Interviewer: What is the target?

Designer: A TIGR02444 family protein from Gammaproteobacteria, possibly just one domain of it.

Interviewer: And the site?

Designer: A largely helical surface, where aromatic and aliphatic side chains lie among polar and charged ones.

Interviewer: The target sequence is: MCQGAHDATNRWDNPFWLYSLEQYKQPGCADFLLNAQDQYHLDINILLFIGWLSTQHKLFQPSASMDEIHNWQINNIRPIRQLRQRIKLLTKGPFYEACKQLELTGEQAQQALLFQVSKDWPTSRLSGYEVFESSIKRYLGEAKIINKEGWLQALYQHLQP

The starting design, a 79-residue minibinder, is: DDDEEEEEIIFEFDELEEIFRELLKLIKRFFRFVKKRKGDDDGEGSPPMKKLKKIKKVVKKALKEFLKRRKKVEEEEED

The predicted pose of the binder on its target:
């Protein structure tokens, strides 16, 4: 049996999506996340997810379900971004705006997938920062950026409500 | 006759047609994604379905106008 009206009404405007919208508006947060994406090729949605999970005291779990999210990125998000960039060079106006809205819809769909897979993850007794730090290490392993002085603390600060 | 303006127009038409068709393919995927995960009572009125329908309408209108413009250019070249 499919989920009832409760899951359907919350799937698209779920707590993780609402958190992401609010945090992205905070001063300096978007610039910090864009820098992480541009300089270190990090996925902004995964960083936001780890931040949101820390407020829920849940450790990030890279699992088989994350392959589906990766496939969504490859098959849908990346093509939309490439098309939007090409359109930006050709025209602006309602068509370009429709492409931007499609990209945003694709991002929201990705966050709905992340929210759904995380619903039954166990909570941790670790502090919010300890959960966050552990989750980032699971995501990035021994990447150089983790050792950059102050970077983890700054990222955590931008991702706190 | 080396008309660079007509060459640019033809190039833009081919690239735009490719973009329209890829966008419609992606929109079709998004409709399937939303329908697959909506449950029994999340019909055509749901917010994501309304948003996708609006996007689809804009893209289809743009494609229709593009095809009219392309046909007009082709008729002028035949004359």
């Amino acid at each position: 049996m499919c989920q009832g009206a409760h899951d359907a009404t919350n799937r698209w405007d779920n707590p993780f999506w609402l958190y992401s919208l609010e945090q992205y508006k905070q001063p300096g947060c978007a610039d910090f996340l864009l820098n992480a994406q541009d300089q270190y090729h990090l996925d902004i949605n995964i960083l936001l997810f780890i931040g949101w999970l820390s407020t829920q005291h849940k450790l990030f779990q890279p699992s088989a379900s994350m392959d589906e999210i990766h496939n969504w990125q490859i098959n849908n998000i990346r093509p939309i971004r490439q098309l939007r960039q090409r359109i930006k060079l050709l025209t602006k106006g309602p068509f370009y705006e429709a492409c931007k809205q499609l990209e945003l819809t694709g991002e929201q769909a990705q966050q709905a997938l992340l929210f759904q897979v995380s619903k039954d993850w166990p909570t941790s007794r670790l502090s919010g920062y300890e959960v966050f730090e552990s989750s980032i290490k699971r995501y990035l392993g021994e990447a150089k950026i983790i050792n950059k002085e102050g970077w983890l603390q700054a990222l955590y600060q931008h991702l706190q409500p | 006759d080396d008309d660079e303006e007509e060459e640019e127009i033809i190039f833009e038409f081919d690239e735009l047609e490719e973009i329209f068709r890829e966008l419609l393919k992606l929109i079709k995927r998004f409709f399937r994604f939303v329908k697959k995960r909506k449950g029994d009572d999340d019909g055509e009125g749901s917010p994501p379905m309304k948003k996708l329908k609006k996007i689809k309408k804009v893209v289809k209108k743009a494609l229709k106008e593009f095809l009219k413009r392309r046909k007009k250019v082709e008729e002028e070249e035949e004359d």

How do they meet?

Designer: The binder's first helix lays Ile19, Leu23, Phe30 and Phe33 along a strip running from the target's Phe95 and Leu83 to its Trp72 and Trp12. The second helix adds Leu52, Ile55, Val58 and Val59. Every structure here, and every verdict on whether binding rises, falls or holds, is computed rather than measured.

Interviewer: The first trial is Leu52Val, in the binder's second helix. What happens?

Designer: Predicted binding is reduced. Leucine rests against the target's Thr105, whereas valine only grazes Thr105 and Leu102. The binder shifts, and its Phe30 leaves the target's Asn76, Ile80 and Leu102 while picking up Ala109. The shorter side chain probably supports the original arrangement less well. The starting design remains the baseline, the best so far, on which each trial builds.

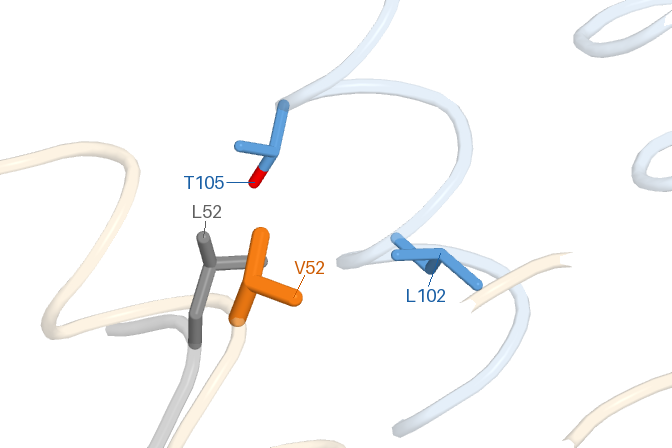
Leu52Val beside the target's Leu102 and Thr105, with the old side chain gray, the new one orange and target residues blue. These views use one predicted model apiece and draw its polar contacts as dashes; the text goes by what most predictions agree on, which may be fewer bonds.

Interviewer: What about Phe20Tyr, in the first helix?

Designer: It is predicted to be neutral. Either ring lies against the target's Phe95, and the added hydroxyl finds no partner on the target. Phenylalanine stays.

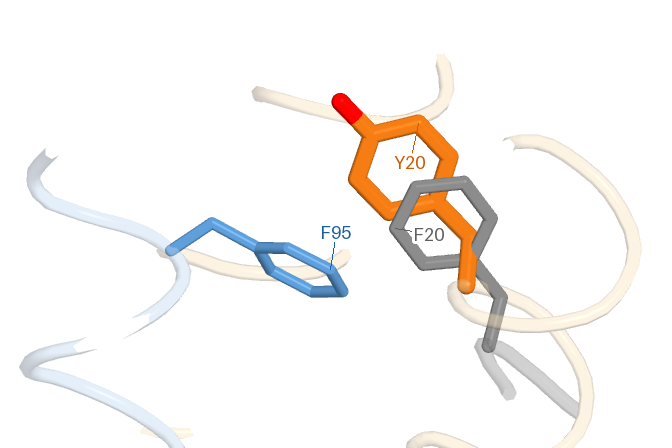
Phe20Tyr with the target's Phe95.

Interviewer: And Leu26Glu + Phe33Trp, both in that helix?

Designer: Predicted binding is essentially unchanged. Tryptophan covers the same target residues as phenylalanine: Trp12, Trp72, Ala109 and Leu113. Glu26 retains leucine's contact with the target's Ile80 but loses Pro79. There seems to be room for a larger ring at 33, though the swaps could offset each other. Neither is kept.

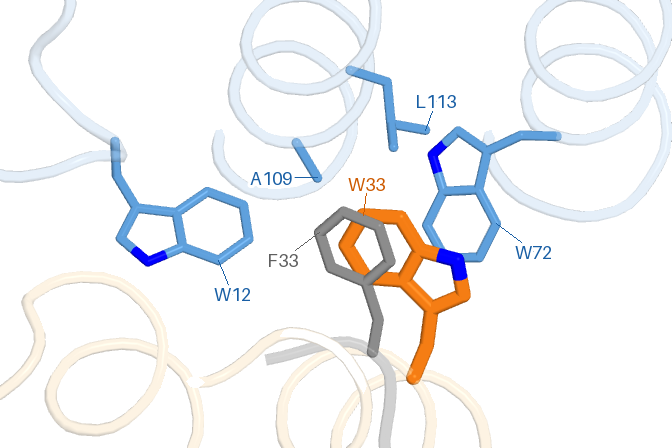
Phe33Trp among the target's Trp12, Trp72, Ala109 and Leu113.

Interviewer: How does Ala62Thr fare, in the second helix?

Designer: The modelled interface improves. Alanine hardly reaches the target's Phe95, while threonine sits against it. The slightly longer side chain plausibly closes a gap beside the ring. Thr62 joins the baseline.

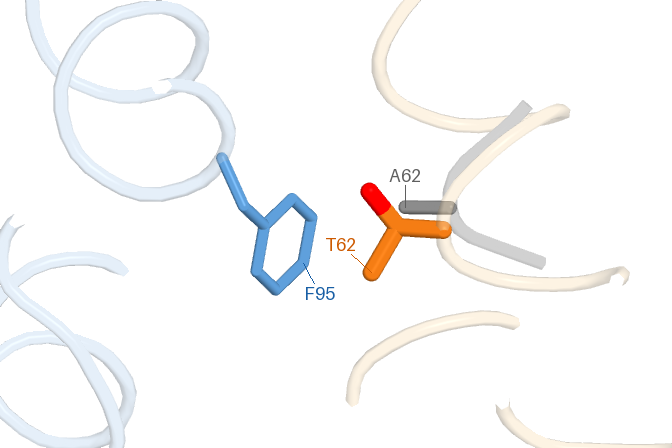
Ala62Thr next to the target's Phe95.

Interviewer: Then Asp1Gln + Leu52Ala?

Designer: Predicted binding is sharply reduced, and the binder has no reliable placement. Asp1, at the tip of the chain, had no lasting target contact, and Leu52 only brushed Leu102 and Thr105 in this baseline. Such light contacts don't explain so large a loss. The valine result makes me suspect shortening at 52, but this pair doesn't isolate it. Both are discarded.

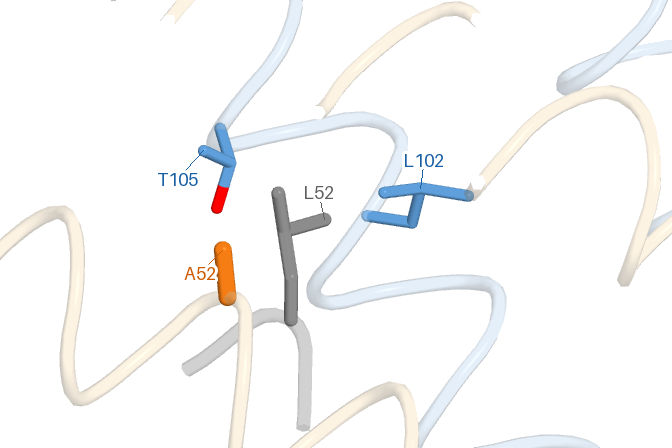
Leu52Ala near the target's Leu102 and Thr105.

Interviewer: What does Arg29Asn do, in the first helix?

Designer: It is predicted to be beneficial. Arginine hydrogen-bonds to the target's Asn76 and to the backbone of Asn75; asparagine keeps only the bond to Asn76. A short amide may make that bond with less loss of flexibility, though the contacts alone don't account for the gain. Asn29 is carried forward.

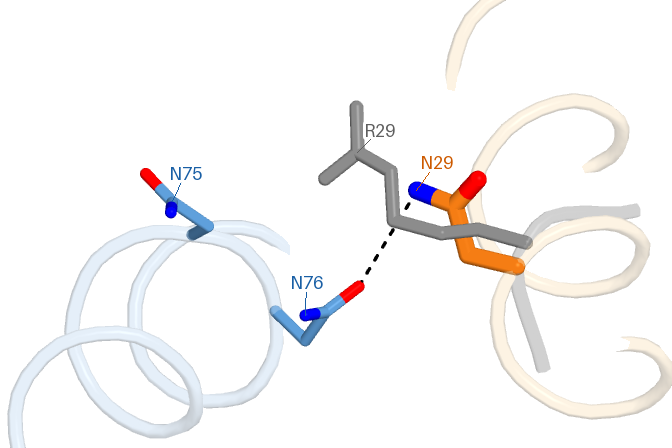
Arg29Asn with the target's Asn75 and Asn76.

Interviewer: And Arg37Lys, in the loop after that helix?

Designer: Predicted binding holds steady. Arginine forms a salt bridge with the target's Glu68, and lysine has no consistent partner despite carrying the same charge. That bridge apparently contributes little. The baseline keeps arginine.

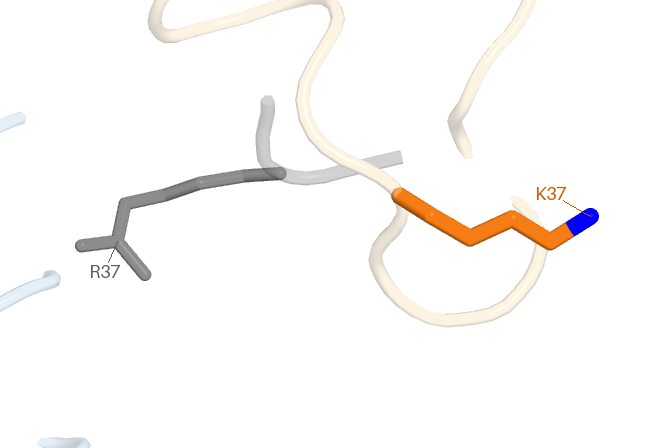
Arg37Lys, with the old binder laid onto the new pose and no target residue close enough to draw.

Interviewer: What comes of Phe33Val + Leu52Ala?

Designer: The modelled interface deteriorates severely, leaving no trustworthy pose. Phe33 had spanned the target's Trp12, Trp72, Ala109 and Leu113, and Leu52 had leaned on Thr105. Both swaps remove hydrophobic bulk, but Leu52Ala also featured in the earlier collapse, so I can't pin this on valine. The pair is dropped.

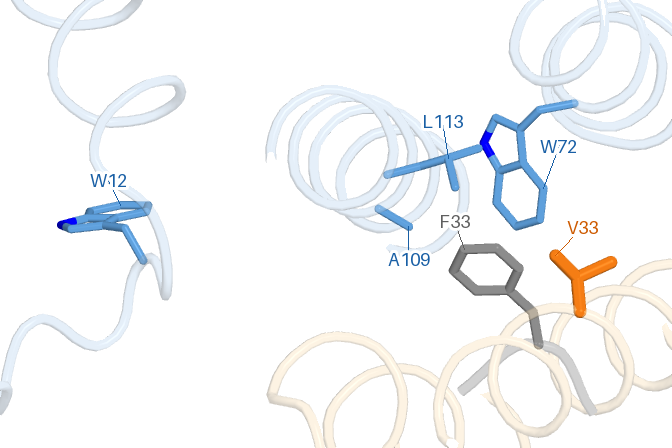
Phe33Val amid the target's Trp12, Trp72, Ala109 and Leu113.

Interviewer: And Glu18Asp + Phe33Arg, in the first helix?

Designer: This pair is predicted to be strongly deleterious, again without a dependable pose. Glu18 had a salt bridge to the target's Arg86, which the shorter aspartate might struggle to reach. Arginine at 33 would bring a charge into the greasy patch around the target's Trp12 and Trp72. That seems the likelier problem, although the effects aren't separated. Neither swap survives.

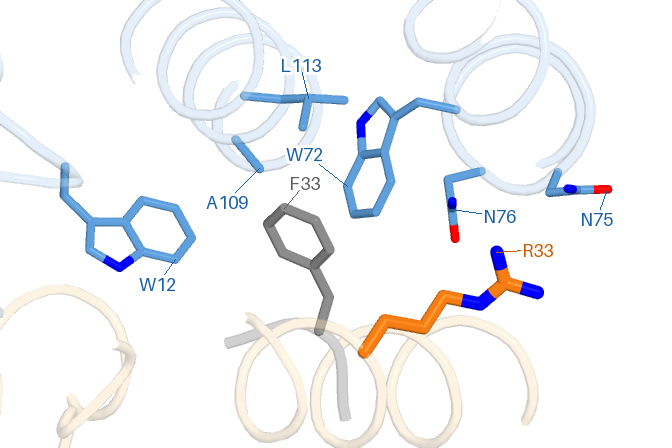
Phe33Arg with the target's Trp12, Trp72, Asn75, Asn76, Ala109 and Leu113.

Interviewer: How about Phe20Arg?

Designer: Predicted binding is about the same. Arginine still lies against the target's Phe95, as its long chain and flat tip allow, and the binder's Leu16 and Ile19 now touch that ring too. Position 20 doesn't appear to need an aromatic residue. The baseline stands.

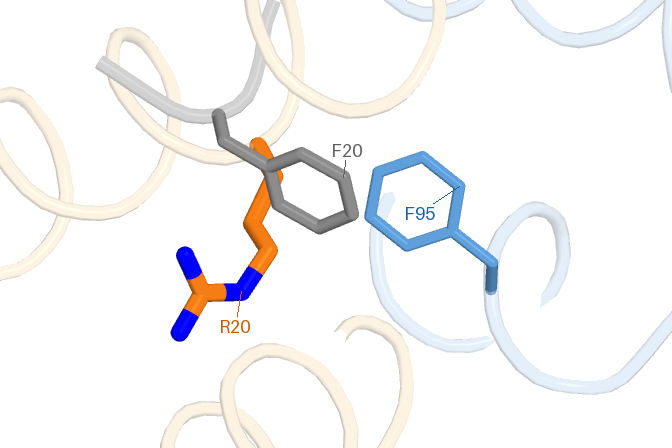
Phe20Arg beside the target's Phe95.

Interviewer: What about Leu23Ala + Phe30Lys, both in the first helix?

Designer: Predicted binding falls steeply, and no convincing complex emerges. Leu23 had nestled among the target's Leu83, Phe95 and Cys99, while Phe30 covered Trp72, Asn76, Leu102, Thr105 and Gly106. One swap would leave a cavity and the other would bury a charge, so either could be responsible. Both are rejected.

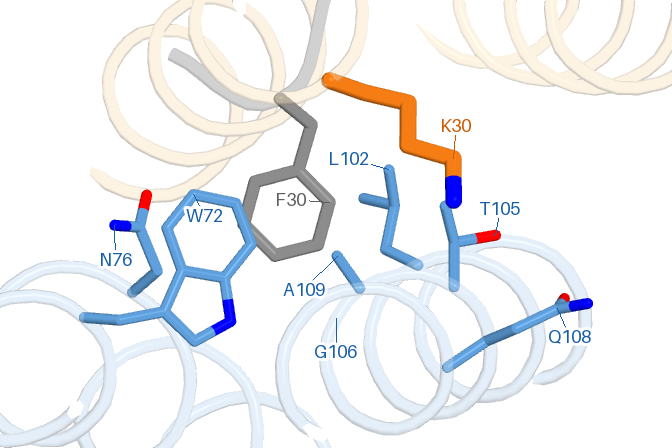
Phe30Lys among the target's Trp72, Asn76, Leu102, Thr105, Gly106, Gln108 and Ala109.

Interviewer: And Phe20Tyr + Glu22Ile?

Designer: The modelled interface deteriorates. Isoleucine preserves glutamate's contact with the target's Leu83 but cannot form its salt bridge to Arg86. Tyr20 comes away from the target's Phe95, although the binder's Leu16 moves onto it. Tyrosine alone was neutral on an earlier baseline, which points toward isoleucine or the combination. Neither is adopted.

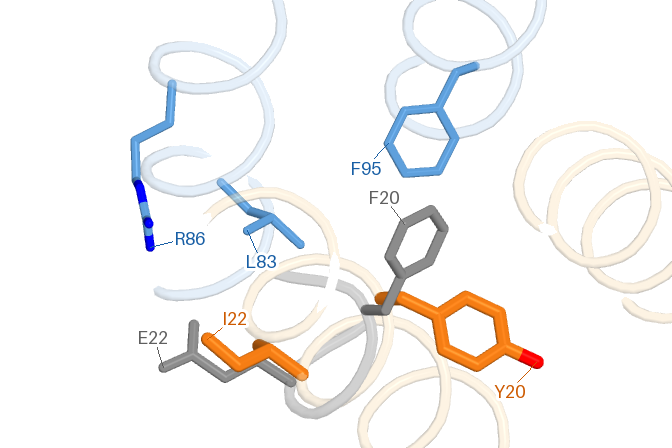
Glu22Ile and Phe20Tyr with the target's Leu83, Arg86 and Phe95.

Interviewer: Then Glu22Gln + Pro48Met, one in each helix?

Designer: Predicted binding is improved. Proline touched only the target's Trp12, whereas the long, flexible methionine also reaches Thr105 and Gln108. Gln22 stays on the target's Leu83 and gives up the Arg86 bridge, so losing that bridge is probably not the whole explanation for the isoleucine trial. Methionine's wider coverage is a plausible source of the gain, but the swaps share the credit, and both enter the baseline.

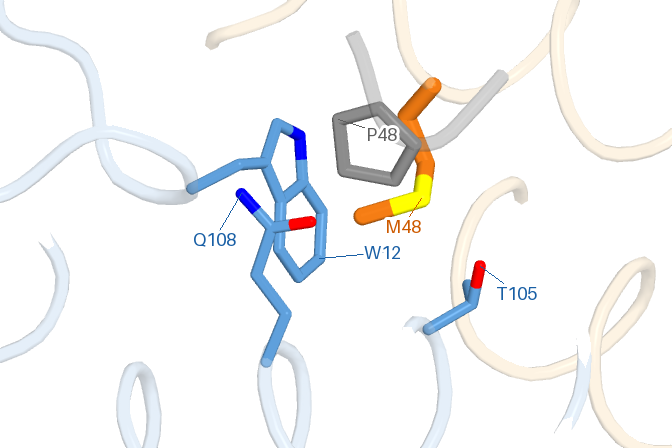
Pro48Met against the target's Trp12, Thr105 and Gln108.

Interviewer: What does Glu12Val do, in the loop before the first helix?

Designer: It is predicted to be neutral. Neither side chain engages the target consistently here, so the added hydrophobic surface has nothing to cover. Glutamate remains.

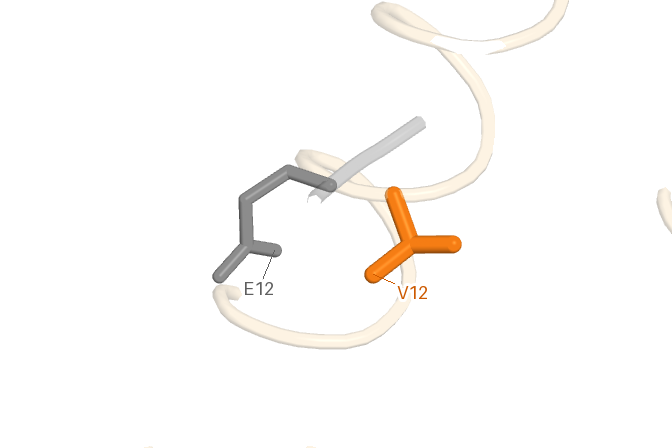
Glu12Val, with no target residue near enough to draw.

Interviewer: And Glu44Lys + Thr62Ser?

Designer: Predicted binding barely moves. Position 44, in the loop between the helices, has no stable target contact with either charge. Serine touches the target's Phe95 as threonine does, suggesting that threonine's methyl group is dispensable. The baseline keeps Glu44 and Thr62.

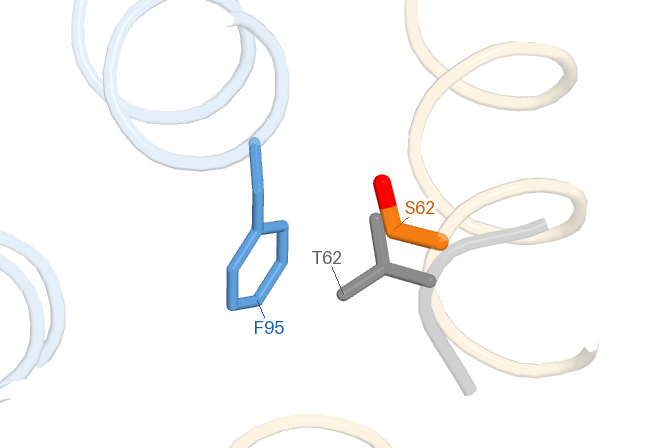
Thr62Ser beside the target's Phe95.

Interviewer: What about Glu44Lys alone?

Designer: Predicted binding is unchanged, and the residue again stays clear of the target. That makes it unlikely that lysine was masking a cost of serine in the previous pair. It isn't retained.

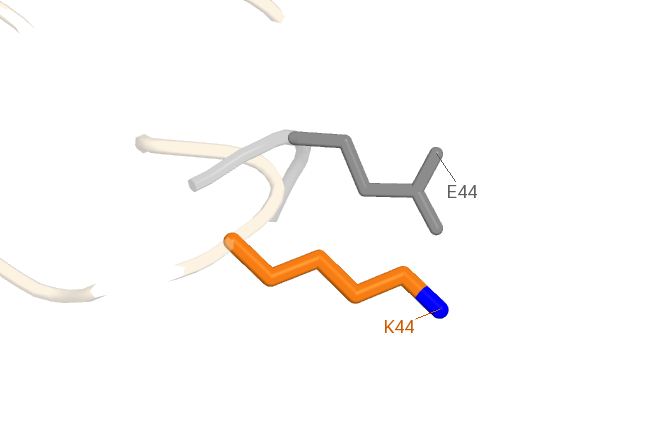
Glu44Lys, with the old binder superimposed on the new pose and no target residue within drawing range.

Interviewer: How does Phe30Val fare?

Designer: It is predicted to be neutral. Valine holds on to the target's Trp72 and Leu102 but loses Thr105 and Gly106, while the binder's Leu52 takes up contact with Thr105. The binder's Phe33 also leaves Trp12, and its Lys51 loses a hydrogen bond to Gln108. The contacts don't fully explain why this costs so little, but a smaller nonpolar residue seems adequate. Phe30 stays.

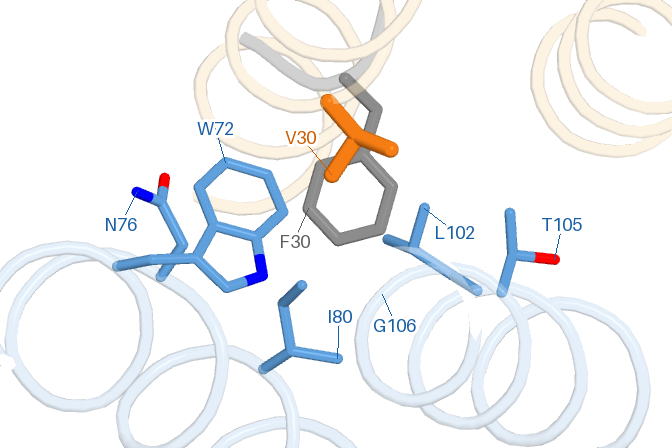
Phe30Val with the target's Trp72, Asn76, Ile80, Leu102, Thr105 and Gly106.

Interviewer: And Leu23Ile + Val59Thr?

Designer: The modelled interface is no better or worse. Isoleucine meets the same target residues as leucine, Leu83, Phe95 and Cys99, and threonine takes valine's place against Phe95. Each swap roughly preserves size, which probably preserves the fit. Neither is carried forward.

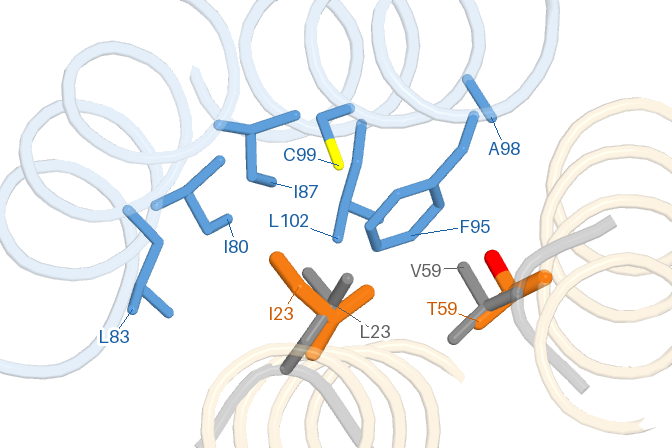
Leu23Ile and Val59Thr with the target's Ile80, Leu83, Ile87, Phe95, Ala98, Cys99 and Leu102.

Interviewer: What happens with Phe11Trp + Glu15Leu, in the leading loop and first helix?

Designer: The modelled interface improves. Leu15 trades glutamate's salt bridge with the target's Arg86 for hydrophobic contact with Leu90. Phe11 had skimmed Arg86 and Leu90, and Trp11 has no steady target contact. Meanwhile the binder's Glu7 gains a hydrogen bond to the target's Thr91 and settles against Gly93 and Pro94. The leading loop may be finding a better resting place, but neither swap can be credited alone. Both are kept.

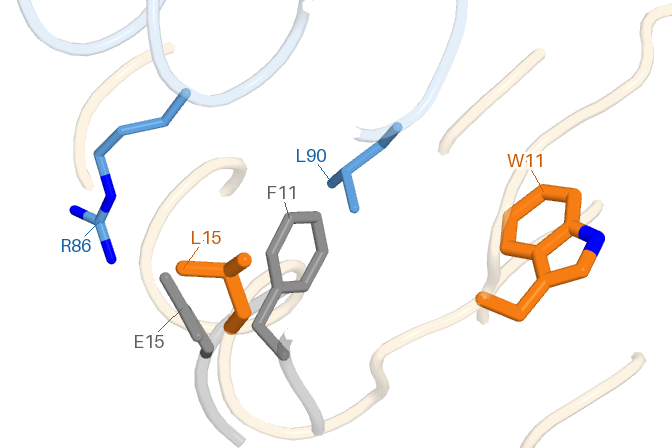
Glu15Leu and Phe11Trp near the target's Arg86 and Leu90.

Interviewer: Which design comes out best overall?

Designer: The one carrying Phe11Trp + Glu15Leu + Glu22Gln + Arg29Asn + Pro48Met + Ala62Thr. Its interface is confidently modelled, and its predicted binding is far better than the starting design's.

Its sequence is: DDDEEEEEIIWEFDLLEEIFRQLLKLIKNFFRFVKKRKGDDDGEGSPMMKKLKKIKKVVKKTLKEFLKRRKKVEEEEED

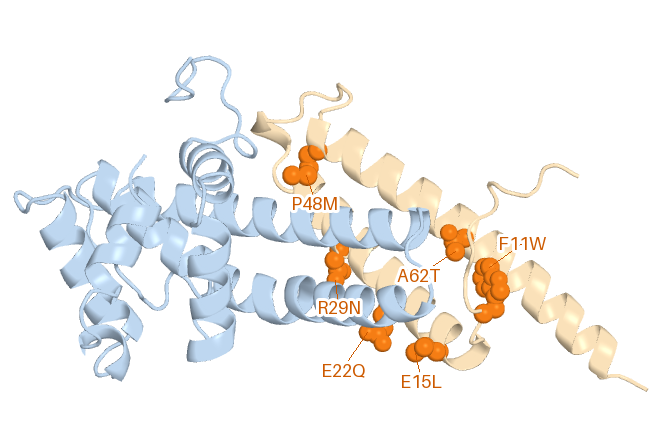
The whole final complex, with the target pale blue, the binder pale orange and side chains that differ from the start as orange spheres.

Interviewer: So what does this target want from a binder?

Designer: The predictions favor a continuous nonpolar face. On the binder, that means leucine or isoleucine at 23 against the target's Leu83, Phe95 and Cys99; phenylalanine or valine at 30 against Trp72 and Leu102; and an aromatic ring at 33 between Trp12 and Trp72. Ile19, Ile55 and Val58 fill out that face.

Around it, they favor threonine or serine at 62 beside the target's Phe95, and asparagine at 29 bonding to Asn76. Met48 reaching toward the target's Thr105 and Leu15 covering Leu90 are also favored, though each arrived with a partner swap. Binder positions 12, 20, 37 and 44 tolerate the single swaps tried, and several salt bridges look expendable.

They argue against shortening Leu52. With less certainty, since the evidence comes from pairs, they also argue against isoleucine at 22, small residues at 23 or 33, and charges at 30 or 33.